Client: The target is vacuolar protein sorting-associated protein 29 from Parabasalia: MLILVIGDLHIPSRSYSIPAVFKESLSTGKIHQILCTGNLCTRSEIEMLRKFCSDVQIVRGEFDEDDVTECEQLSVTVGSFKIGLVSSYTLIPSNDKARLAAKARELDADILAFGGGHQAGMYQKDGKLYINPGSATGAFCAENPEPRPSFILINIQGNSAITYIYTLEADGTMKVDKDVFQKEGEDE

The starting binder is a nanobody, numbered sequentially along its chain: EVQLVESGGGLVQPGGSLRLSCAASGVTGEKLAMGWFRQAPGKGREFVATHVINSDGDRTNYADSVKGRFTISRDNAGNSVYLQMNSLRAEDTAVYYCLFIILGGRGGGLPEDYWGQGTQVTVSS

This is the structural model for those sequences.
């Protein structure tokens, strides 16, 4: 099952569109669910995401218009995994690892997705996976003034998740970084 | 069409060794990852090992139950993946499936999972 994690579009204020190569890749009907970390920033971008998959779950970004969503955290269950989604602007200091760990515990999440900083990345801590999809448009921010467009896919297979970070490089090539997250071997 | 053929399964005594092989043919896309899963009777398919291909180097991951006993490897072309299984135990008895994950198309396709049909490993005294 493929889960798309995407966010920080900042349309129209910082960008007009996600890359055409992303639209082409994501329009295949293979996406099971979309988890959006916010900053779209209008309802039109929700409709664009629905062209890739009808199941779109969104948490609010600090720059989203009021009619996008008011949700600041949620969780979904996919296979044996519980995936949490949290609005990064509620984390002080910004994307602090201790605050993220507290949110993952609060949501009882195996995987926690969050935005902000416009830098795609993933790390594992204390049996949990933490993922940031970066900016799907490559929108600038103070922490990362020249980000590359990126998104994350999670391929869930039983009690294993293979995570893919897609990054559109400056030369137009697509880079795909991969890692495996295994739930703890002790099912409890 | 991508086809995966597993081999190397069989009957072995506890403490013994086996080497599983999986050969891929018909691959036209970039290989992103390859690995091994297993399924014991009456249980779900569980993770055993993966070999992930990245631009900054390959990475391997193992289930806790097999760490130190099992080793995943591949040939240089990435057309075959292997699982060296040492110090085998009765609880390792399962059907072992290889997995290849291949990028569908170039420069922006989605990952696609390809599974073998499985090879039986039986560990009994």
């Amino acid at each position: 099952m493929l889960i798309l994690v995407i966010g920080d579009l900042h349309i129209p204020s910082r960008s007009y569109s996600i890359p055409a190569v992303f639209k082409e890749s994501l329009s295949t009907g293979k996406i099971h669910q979309i988890l959006c970390t916010g900053n779209l920033c209008t309802r039109s971008e929700i409709e664009m995401l629905r062209k890739f998959c009808s199941d779109v779950q969104i948490v609010r970004g600090e720059f989203d218009e009021d009619d996008v969503t008011e949700c600041e955290q949620l969780s979904v269950t996919v296979g044996s995994f519980k995936i949490g989604l949290v609005s990064s602007y509620t984390l002080i200091p910004s994307n602090d690892k201790a605050r993220l760990a507290a949110k993952a515990r609060e949501l009882d999440a195996d995987i926690l997705a969050f935005g902000g900083g416009h830098q795609a990345g993933m790390y594992q801590k204390d049996g949990k996976l933490y993922i940031n999809p970066g900016s799907a448009t490559g929108a600038f921010c103070a922490e990362n003034p020249e980000p590359r467009p990126s998104f994350i896919l999670i391929n869930i297979q039983g009690n294993s998740a293979i995570t893919y970070i897609y990054t559109l490089e400056a030369d137009g090539t697509m880079k795909v970084d991969k890692d495996v997250f295994q739930k703890e071997g002790e099912d409890e | 069409e991508v086809q995966l053929v597993e081999s190397g399964g069989g009957l072995v005594q506890p403490g013994g060794s086996l080497r599983l092989s999986c050969a891929a043919s018909g691959v036209t896309g970039e290989k992103l990852a390859m690995g091994w899963f297993r399924q014991a009777p009456g249980k779900g398919r569980e993770f055993v090992a993966t070999h992930v291909i990245n631009s900054d180097g390959d990475r391997t991951n193992y289930a806790d139950s097999v760490k130190g006993r099992f080793t995943i490897s591949r040939d240089n072309a990435g057309n075959s993946v292997y699982l060296q299984m040492n110090s085998l135990r009765a609880e390792d008895t399962a059907v072992y499936y290889c997995l290849f994950i291949i990028l569908g198309g170039r420069g922006g396709g989605l990952p696609e999972d390809y599974w073998g049909q499985g090879t039986q490993v039986t560990v009994s005294s």

Where does it sit?

Consultant: Its CDR2 and framework meet the target strand around K178 and V180. CDR3 covers target L153, Y164 and Y166 and reaches the helix carrying S25. All structures and outcomes here are computed predictions, untested by experiment.

Client: Each trial builds on the best design so far, the reference. Give me a call on V52->S/L103->Y: keep, cut, or indifferent?

Consultant: Cut; predicted binding worsens sharply. In the reference, V52 in CDR2 rests against target K178, and L103 in CDR3 grazes target Y166. The variant has no reliable placement, and I can't separate the two mutations.

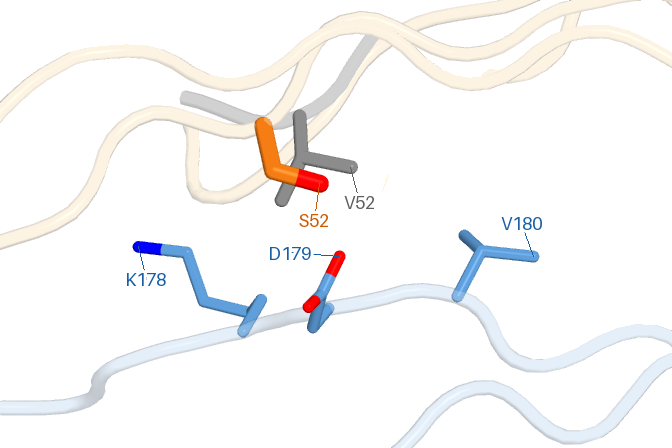
V52->S near target K178, D179 and V180, with the old side chain gray, the new one orange and target residues blue. Only one of the repeated predictions is pictured each time, with dashes for its possible hydrogen bonds; a bond that most other predictions lack is treated as absent in the text.

Client: Is the S55->H variant worse at binding than the reference?

Consultant: No, it is predicted to be about equivalent. This CDR2 serine skims target K175 and D177. Histidine leans more fully on K175 with no apparent benefit, so serine stays.

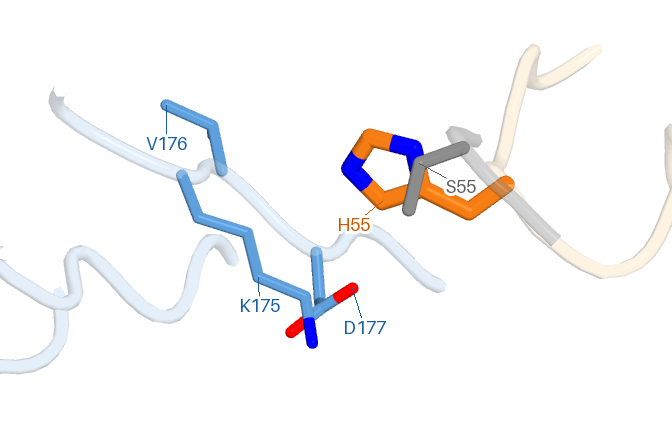
S55->H beside target K175, V176 and D177.

Client: Would L32->Y, in CDR1, be preferred for engaging the target?

Consultant: No, the reference is expected to bind better. Tyrosine keeps leucine's contacts with target Y164 and K178 and adds V176. However, framework F37 and N61 lose target Q157 and V180, so the larger ring may nudge the binder out of position.

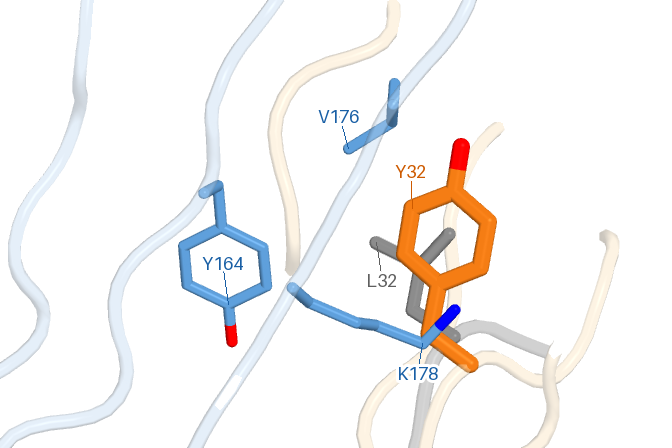
L32->Y among target Y164, V176 and K178.

Client: Rate E30->D/L103->R as a modification to binding.

Consultant: Most likely beneficial, and the pair becomes the reference. CDR1 position 30 has no lasting target contact either way. R103 trades leucine's glancing contact with target Y166 for packing and a backbone hydrogen bond at target M174. Binder L110 gains target L153, while binder R59 loses its salt bridge to target D179. Arginine's long reach is a plausible cause, though the mutations arrive together.

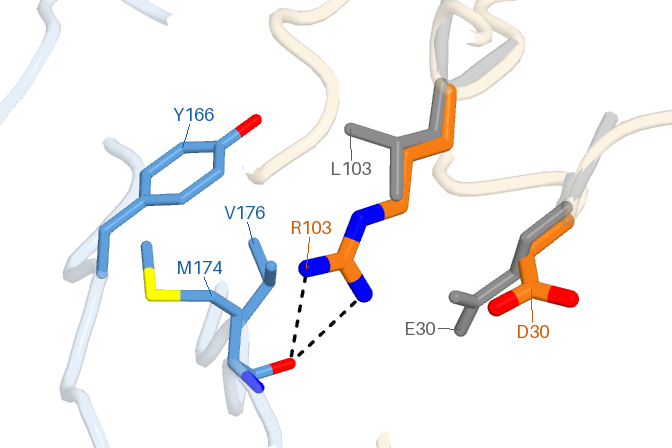
L103->R and E30->D, with target Y166, M174 and V176.

Client: What's your call on N54->L?

Consultant: Cut; modelled binding is much worse. This CDR2 asparagine hydrogen-bonds to target K178, including its backbone. Leucine is similar in size but has no polar group for those bonds, which may explain why the variant finds no convincing pose.

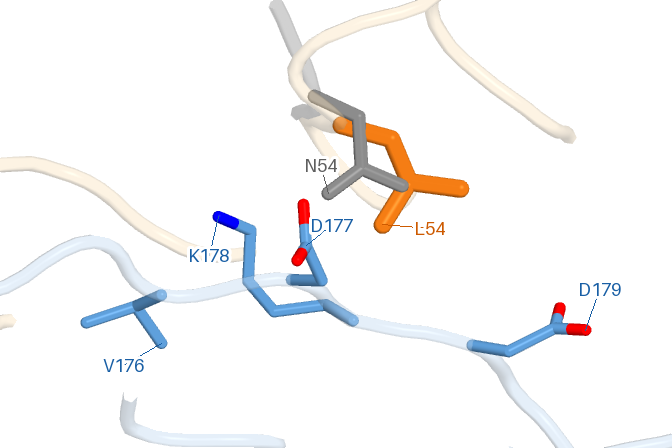
N54->L laid onto the earlier pose, by target V176, D177, K178 and D179.

Client: Does R103->I bind worse than the reference?

Consultant: Yes, it is predicted to be worse. Isoleucine contacts target Y166 but gives up both interactions with M174, and binder L110 loses target L153. With D30 unchanged, this suggests that arginine's reach and hydrogen bond matter.

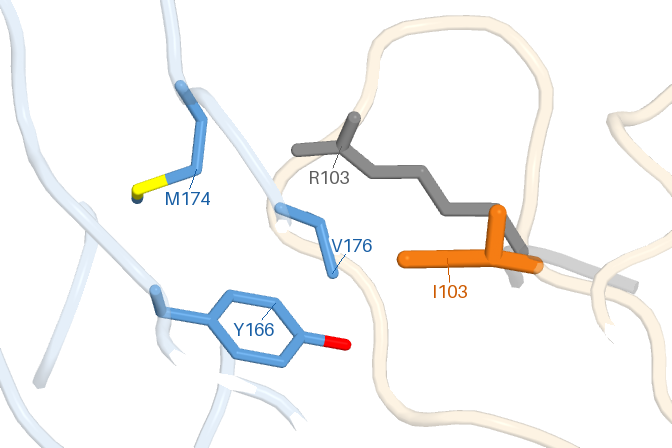
R103->I near target Y166, M174 and V176.

Client: Would you prefer L110->I, in CDR3?

Consultant: No, the reference should bind better. Leucine nestles against target S25, L26 and L153. Isoleucine loses L26 while reaching target L2, T28 and K30, and binder R103 no longer lies against target M174. Branching nearer the backbone may suit this patch less well.

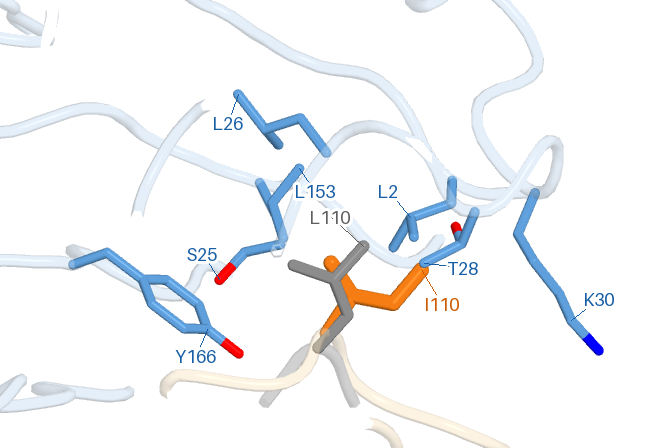
L110->I with target L2, S25, L26, T28, K30 and L153.

Client: How do you rate L110->F?

Consultant: Very harmful, by the prediction. Phenylalanine keeps leucine's partners and adds target L2 and I31, so the contacts alone don't explain it. The ring may be too bulky for this spot.

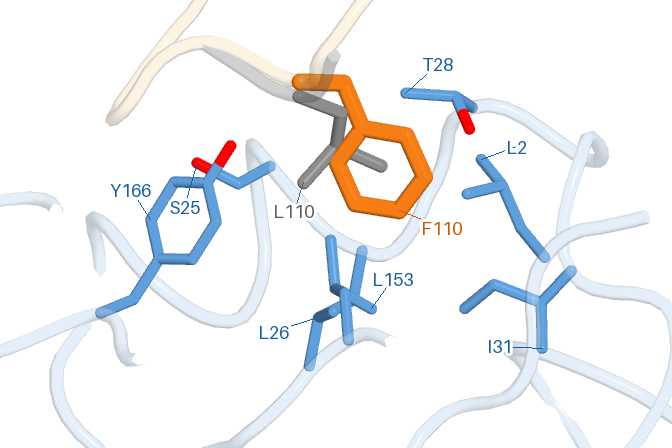
L110->F with target L2, S25, L26, I31 and L153.

Client: Keep, cut, or indifferent on R106->P?

Consultant: Keep; predicted binding improves, giving a new reference. This CDR3 arginine only brushes target E24 and S25, whereas proline settles against target T28. The loop's contacts shift: the G104 backbone hydrogen-bonds to target K30, and L110 exchanges target L153 for K30 and Y166. Binder G108 loses its bond to target S25, and R103 its packing against target M174. Proline may stiffen the loop in a useful shape.

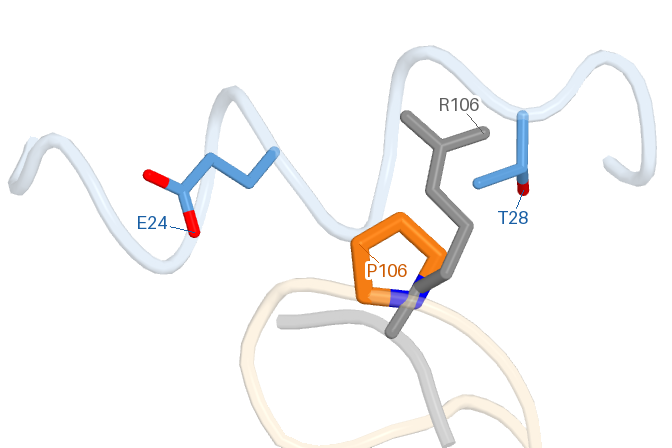
R106->P near target E24 and T28.

Client: Is P111->S/D113->S a worse binder than the reference?

Consultant: Yes, it is modelled as far worse, with no dependable pose. In the reference's CDR3, P111 sits against target L153, Y164 and Y166, and D113 hydrogen-bonds to target N155 and Q157. Serine offers neither the nonpolar ring nor the carboxylate, and either loss could be responsible.

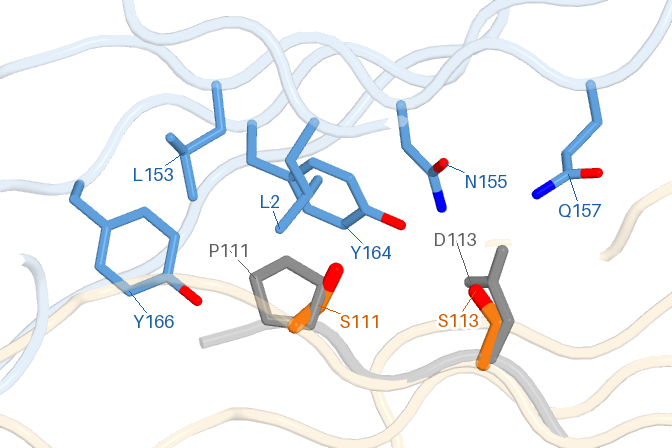
P111->S and D113->S laid onto the earlier pose, by target L153, N155, Q157, Y164 and Y166.

Client: Would I101->D be preferred over the reference?

Consultant: No, the reference is expected to bind much better. CDR3's I101 lies against target Y164. Aspartate keeps that contact and adds a hydrogen bond, but binder G104 and L110 lose target K30, and P106 loses target T28. New contacts from binder R103 and G108 don't compensate. Taking a charge out of water beside an aromatic ring may be too costly.

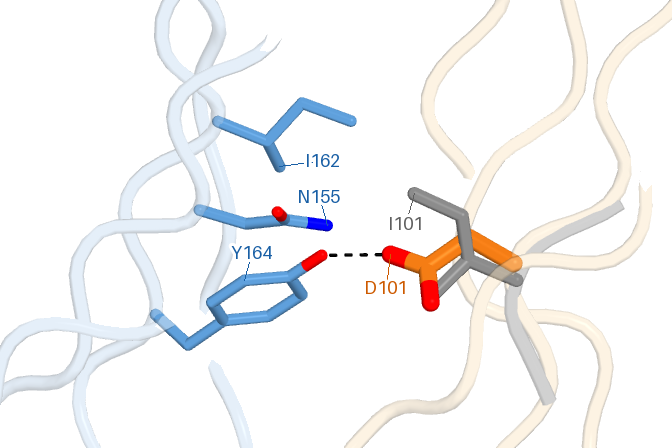
I101->D near target N155, I162 and Y164.

Client: Rate P111->F for me.

Consultant: Most likely very harmful; the model cannot place it with confidence. Proline fits compactly against target L153, Y164 and Y166 and restrains the CDR3 backbone. Phenylalanine is nonpolar too, so size or backbone shape probably matters.

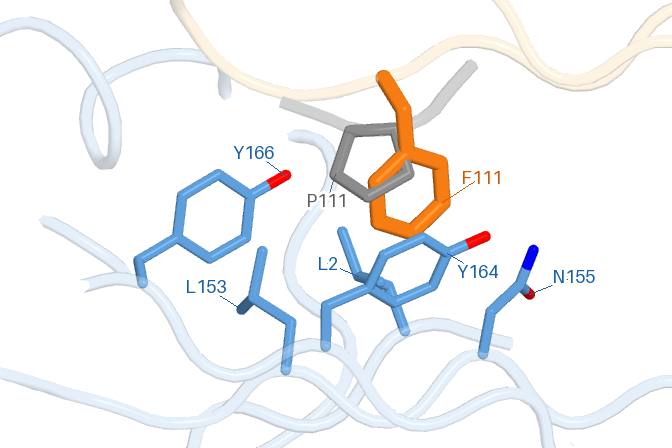
P111->F among target L2, L153, N155, Y164 and Y166.

Client: Give me a call on I53->W, in CDR2.

Consultant: Keep; computed binding improves, and this becomes the reference. Both residues bond to target K178 through their own backbone. The gains are next door: binder N54 meets target D177, and S55 contacts target K175 and hydrogen-bonds to D177. Binder L32 and F37 lose target K178 and S160, respectively. Tryptophan may help indirectly, by seating CDR2 along the strand.

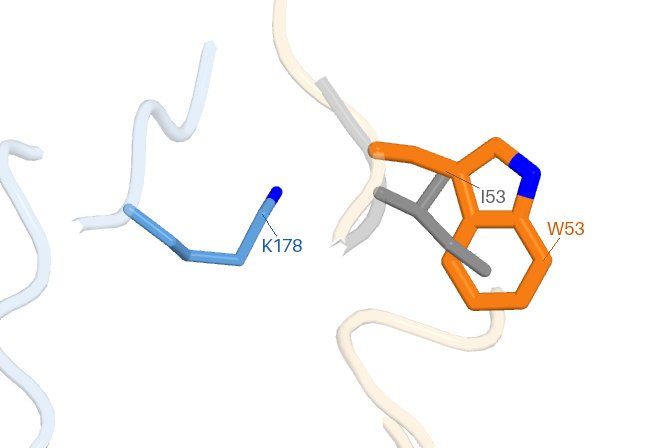
I53->W beside target K178.

Client: Is S55->N/G109->L worse than the reference?

Consultant: Yes, far worse in the prediction. N55 loses serine's hydrogen bonds to target D177. In CDR3, L109 keeps glycine's backbone bond to target Y166 and adds contacts with target S25 and M174, but binder P106 loses S25 and T28. A side chain here may displace the loop, though neither mutation is isolated.

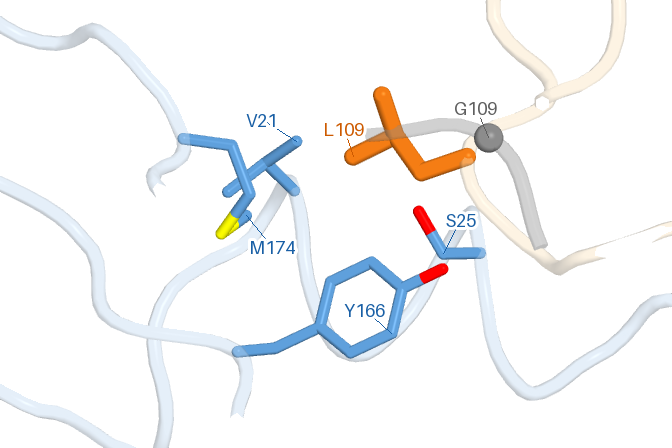
G109->L among target V21, S25, Y166 and M174.

Client: Would W53->M/I101->S engage the target better?

Consultant: No; neither design is predicted to bind better, so the reference stays. Methionine preserves the backbone bond to target K178, although binder N54 and S55 lose some packing. S101 only skims target N155 and Y164, while binder L32 and L110 regain target K178 and L153. Aspartate's trouble at 101 may therefore be its charge more than lost bulk, though these two mutations could offset each other.

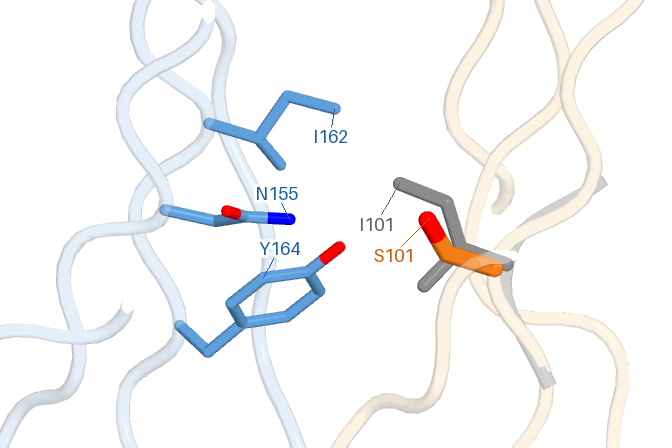
I101->S near target N155, I162 and Y164.

Client: What rating does L32->E/R59->Q get?

Consultant: Strongly harmful, most likely. Glutamate forms a salt bridge with target K178 but abandons leucine's contacts with target Y164 and V176. CDR2 position 59 hardly reaches K178 either way, and binder R103 loses its bond to target M174. I suspect the lost nonpolar contact, but R59->Q could contribute.

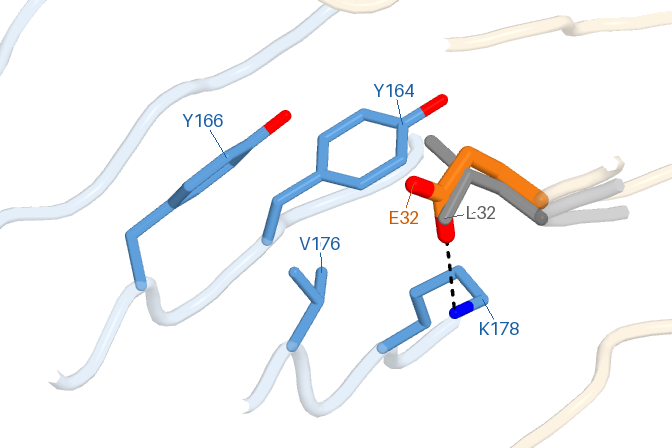
L32->E with target Y164, Y166, V176 and K178.

Client: Keep, cut, or indifferent on G104->N/L110->S?

Consultant: Cut; expected binding falls steeply, and no trustworthy pose emerges. In the reference, G104 just reaches target K30, while L110 spans target L2, S25, K30 and Y166. Serine is probably too small and polar to cover that patch, though replacing the flexible glycine may also hurt.

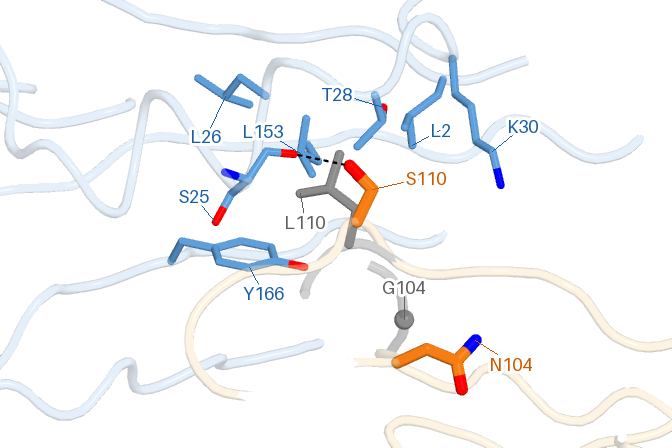
L110->S and G104->N, with target L2, S25, L26, K30, L153 and Y166.

Client: Is the P106->G variant worse at binding?

Consultant: Yes, it is predicted to be worse. Proline contacts target T28 and makes a backbone bond to target S25; glycine holds neither. Framework F47 gains a backbone bond to target N159, and D64 moves away from the like-charged target E184, but these don't compensate. That fits a need for rigidity at 106.

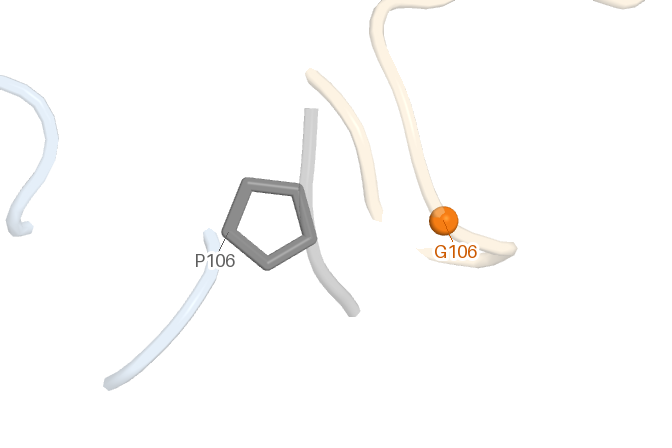
P106->G, with the old binder laid onto the new pose and no target residue close enough to draw.

Client: Which design is best overall?

Consultant: The one carrying E30->D/I53->W/L103->R/R106->P. It is predicted to bind far better than the start, with a confidently modelled interface: EVQLVESGGGLVQPGGSLRLSCAASGVTGDKLAMGWFRQAPGKGREFVATHVWNSDGDRTNYADSVKGRFTISRDNAGNSVYLQMNSLRAEDTAVYYCLFIIRGGPGGGLPEDYWGQGTQVTVSS

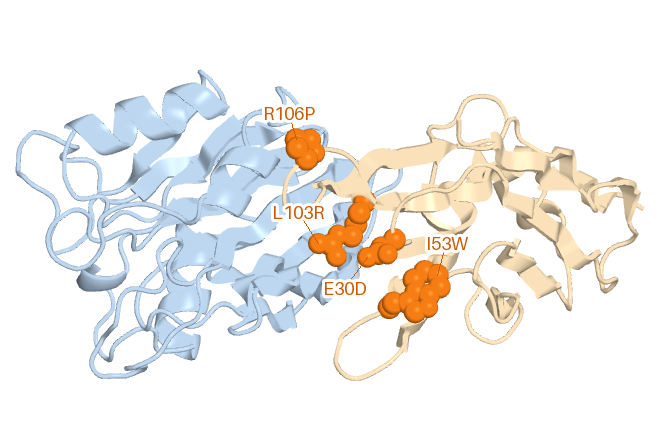
The whole final complex, target pale blue and binder pale orange, with side chains that differ from the start as orange spheres.

Client: So what does this target want from a binder?

Consultant: The predictions favor close-fitting nonpolar side chains over the target's L2, L153, Y164, Y166 and V176: leucine at binder positions 32 and 110, and proline at 111. Around them, they favor hydrogen bonds along the target's M174 to K178 stretch, from binder R103, N54, S55 and the backbone at 53, where tryptophan seems to help indirectly. Proline at 106 suits target S25 and T28.

Binder V52, G104, G109 and D113 are sensible to retain, though each is only changed alongside another mutation. Position 55 tolerates histidine in an earlier design, and 101 appears to tolerate serine.

Avoid aromatic rings at binder positions 32, 110 and 111, isoleucine at 103 or 110, leucine at 54 and glycine at 106. Avoid aspartate at 101, and probably glutamate at 32: beside target Y164, a new hydrogen bond or salt bridge does not ensure better predicted binding.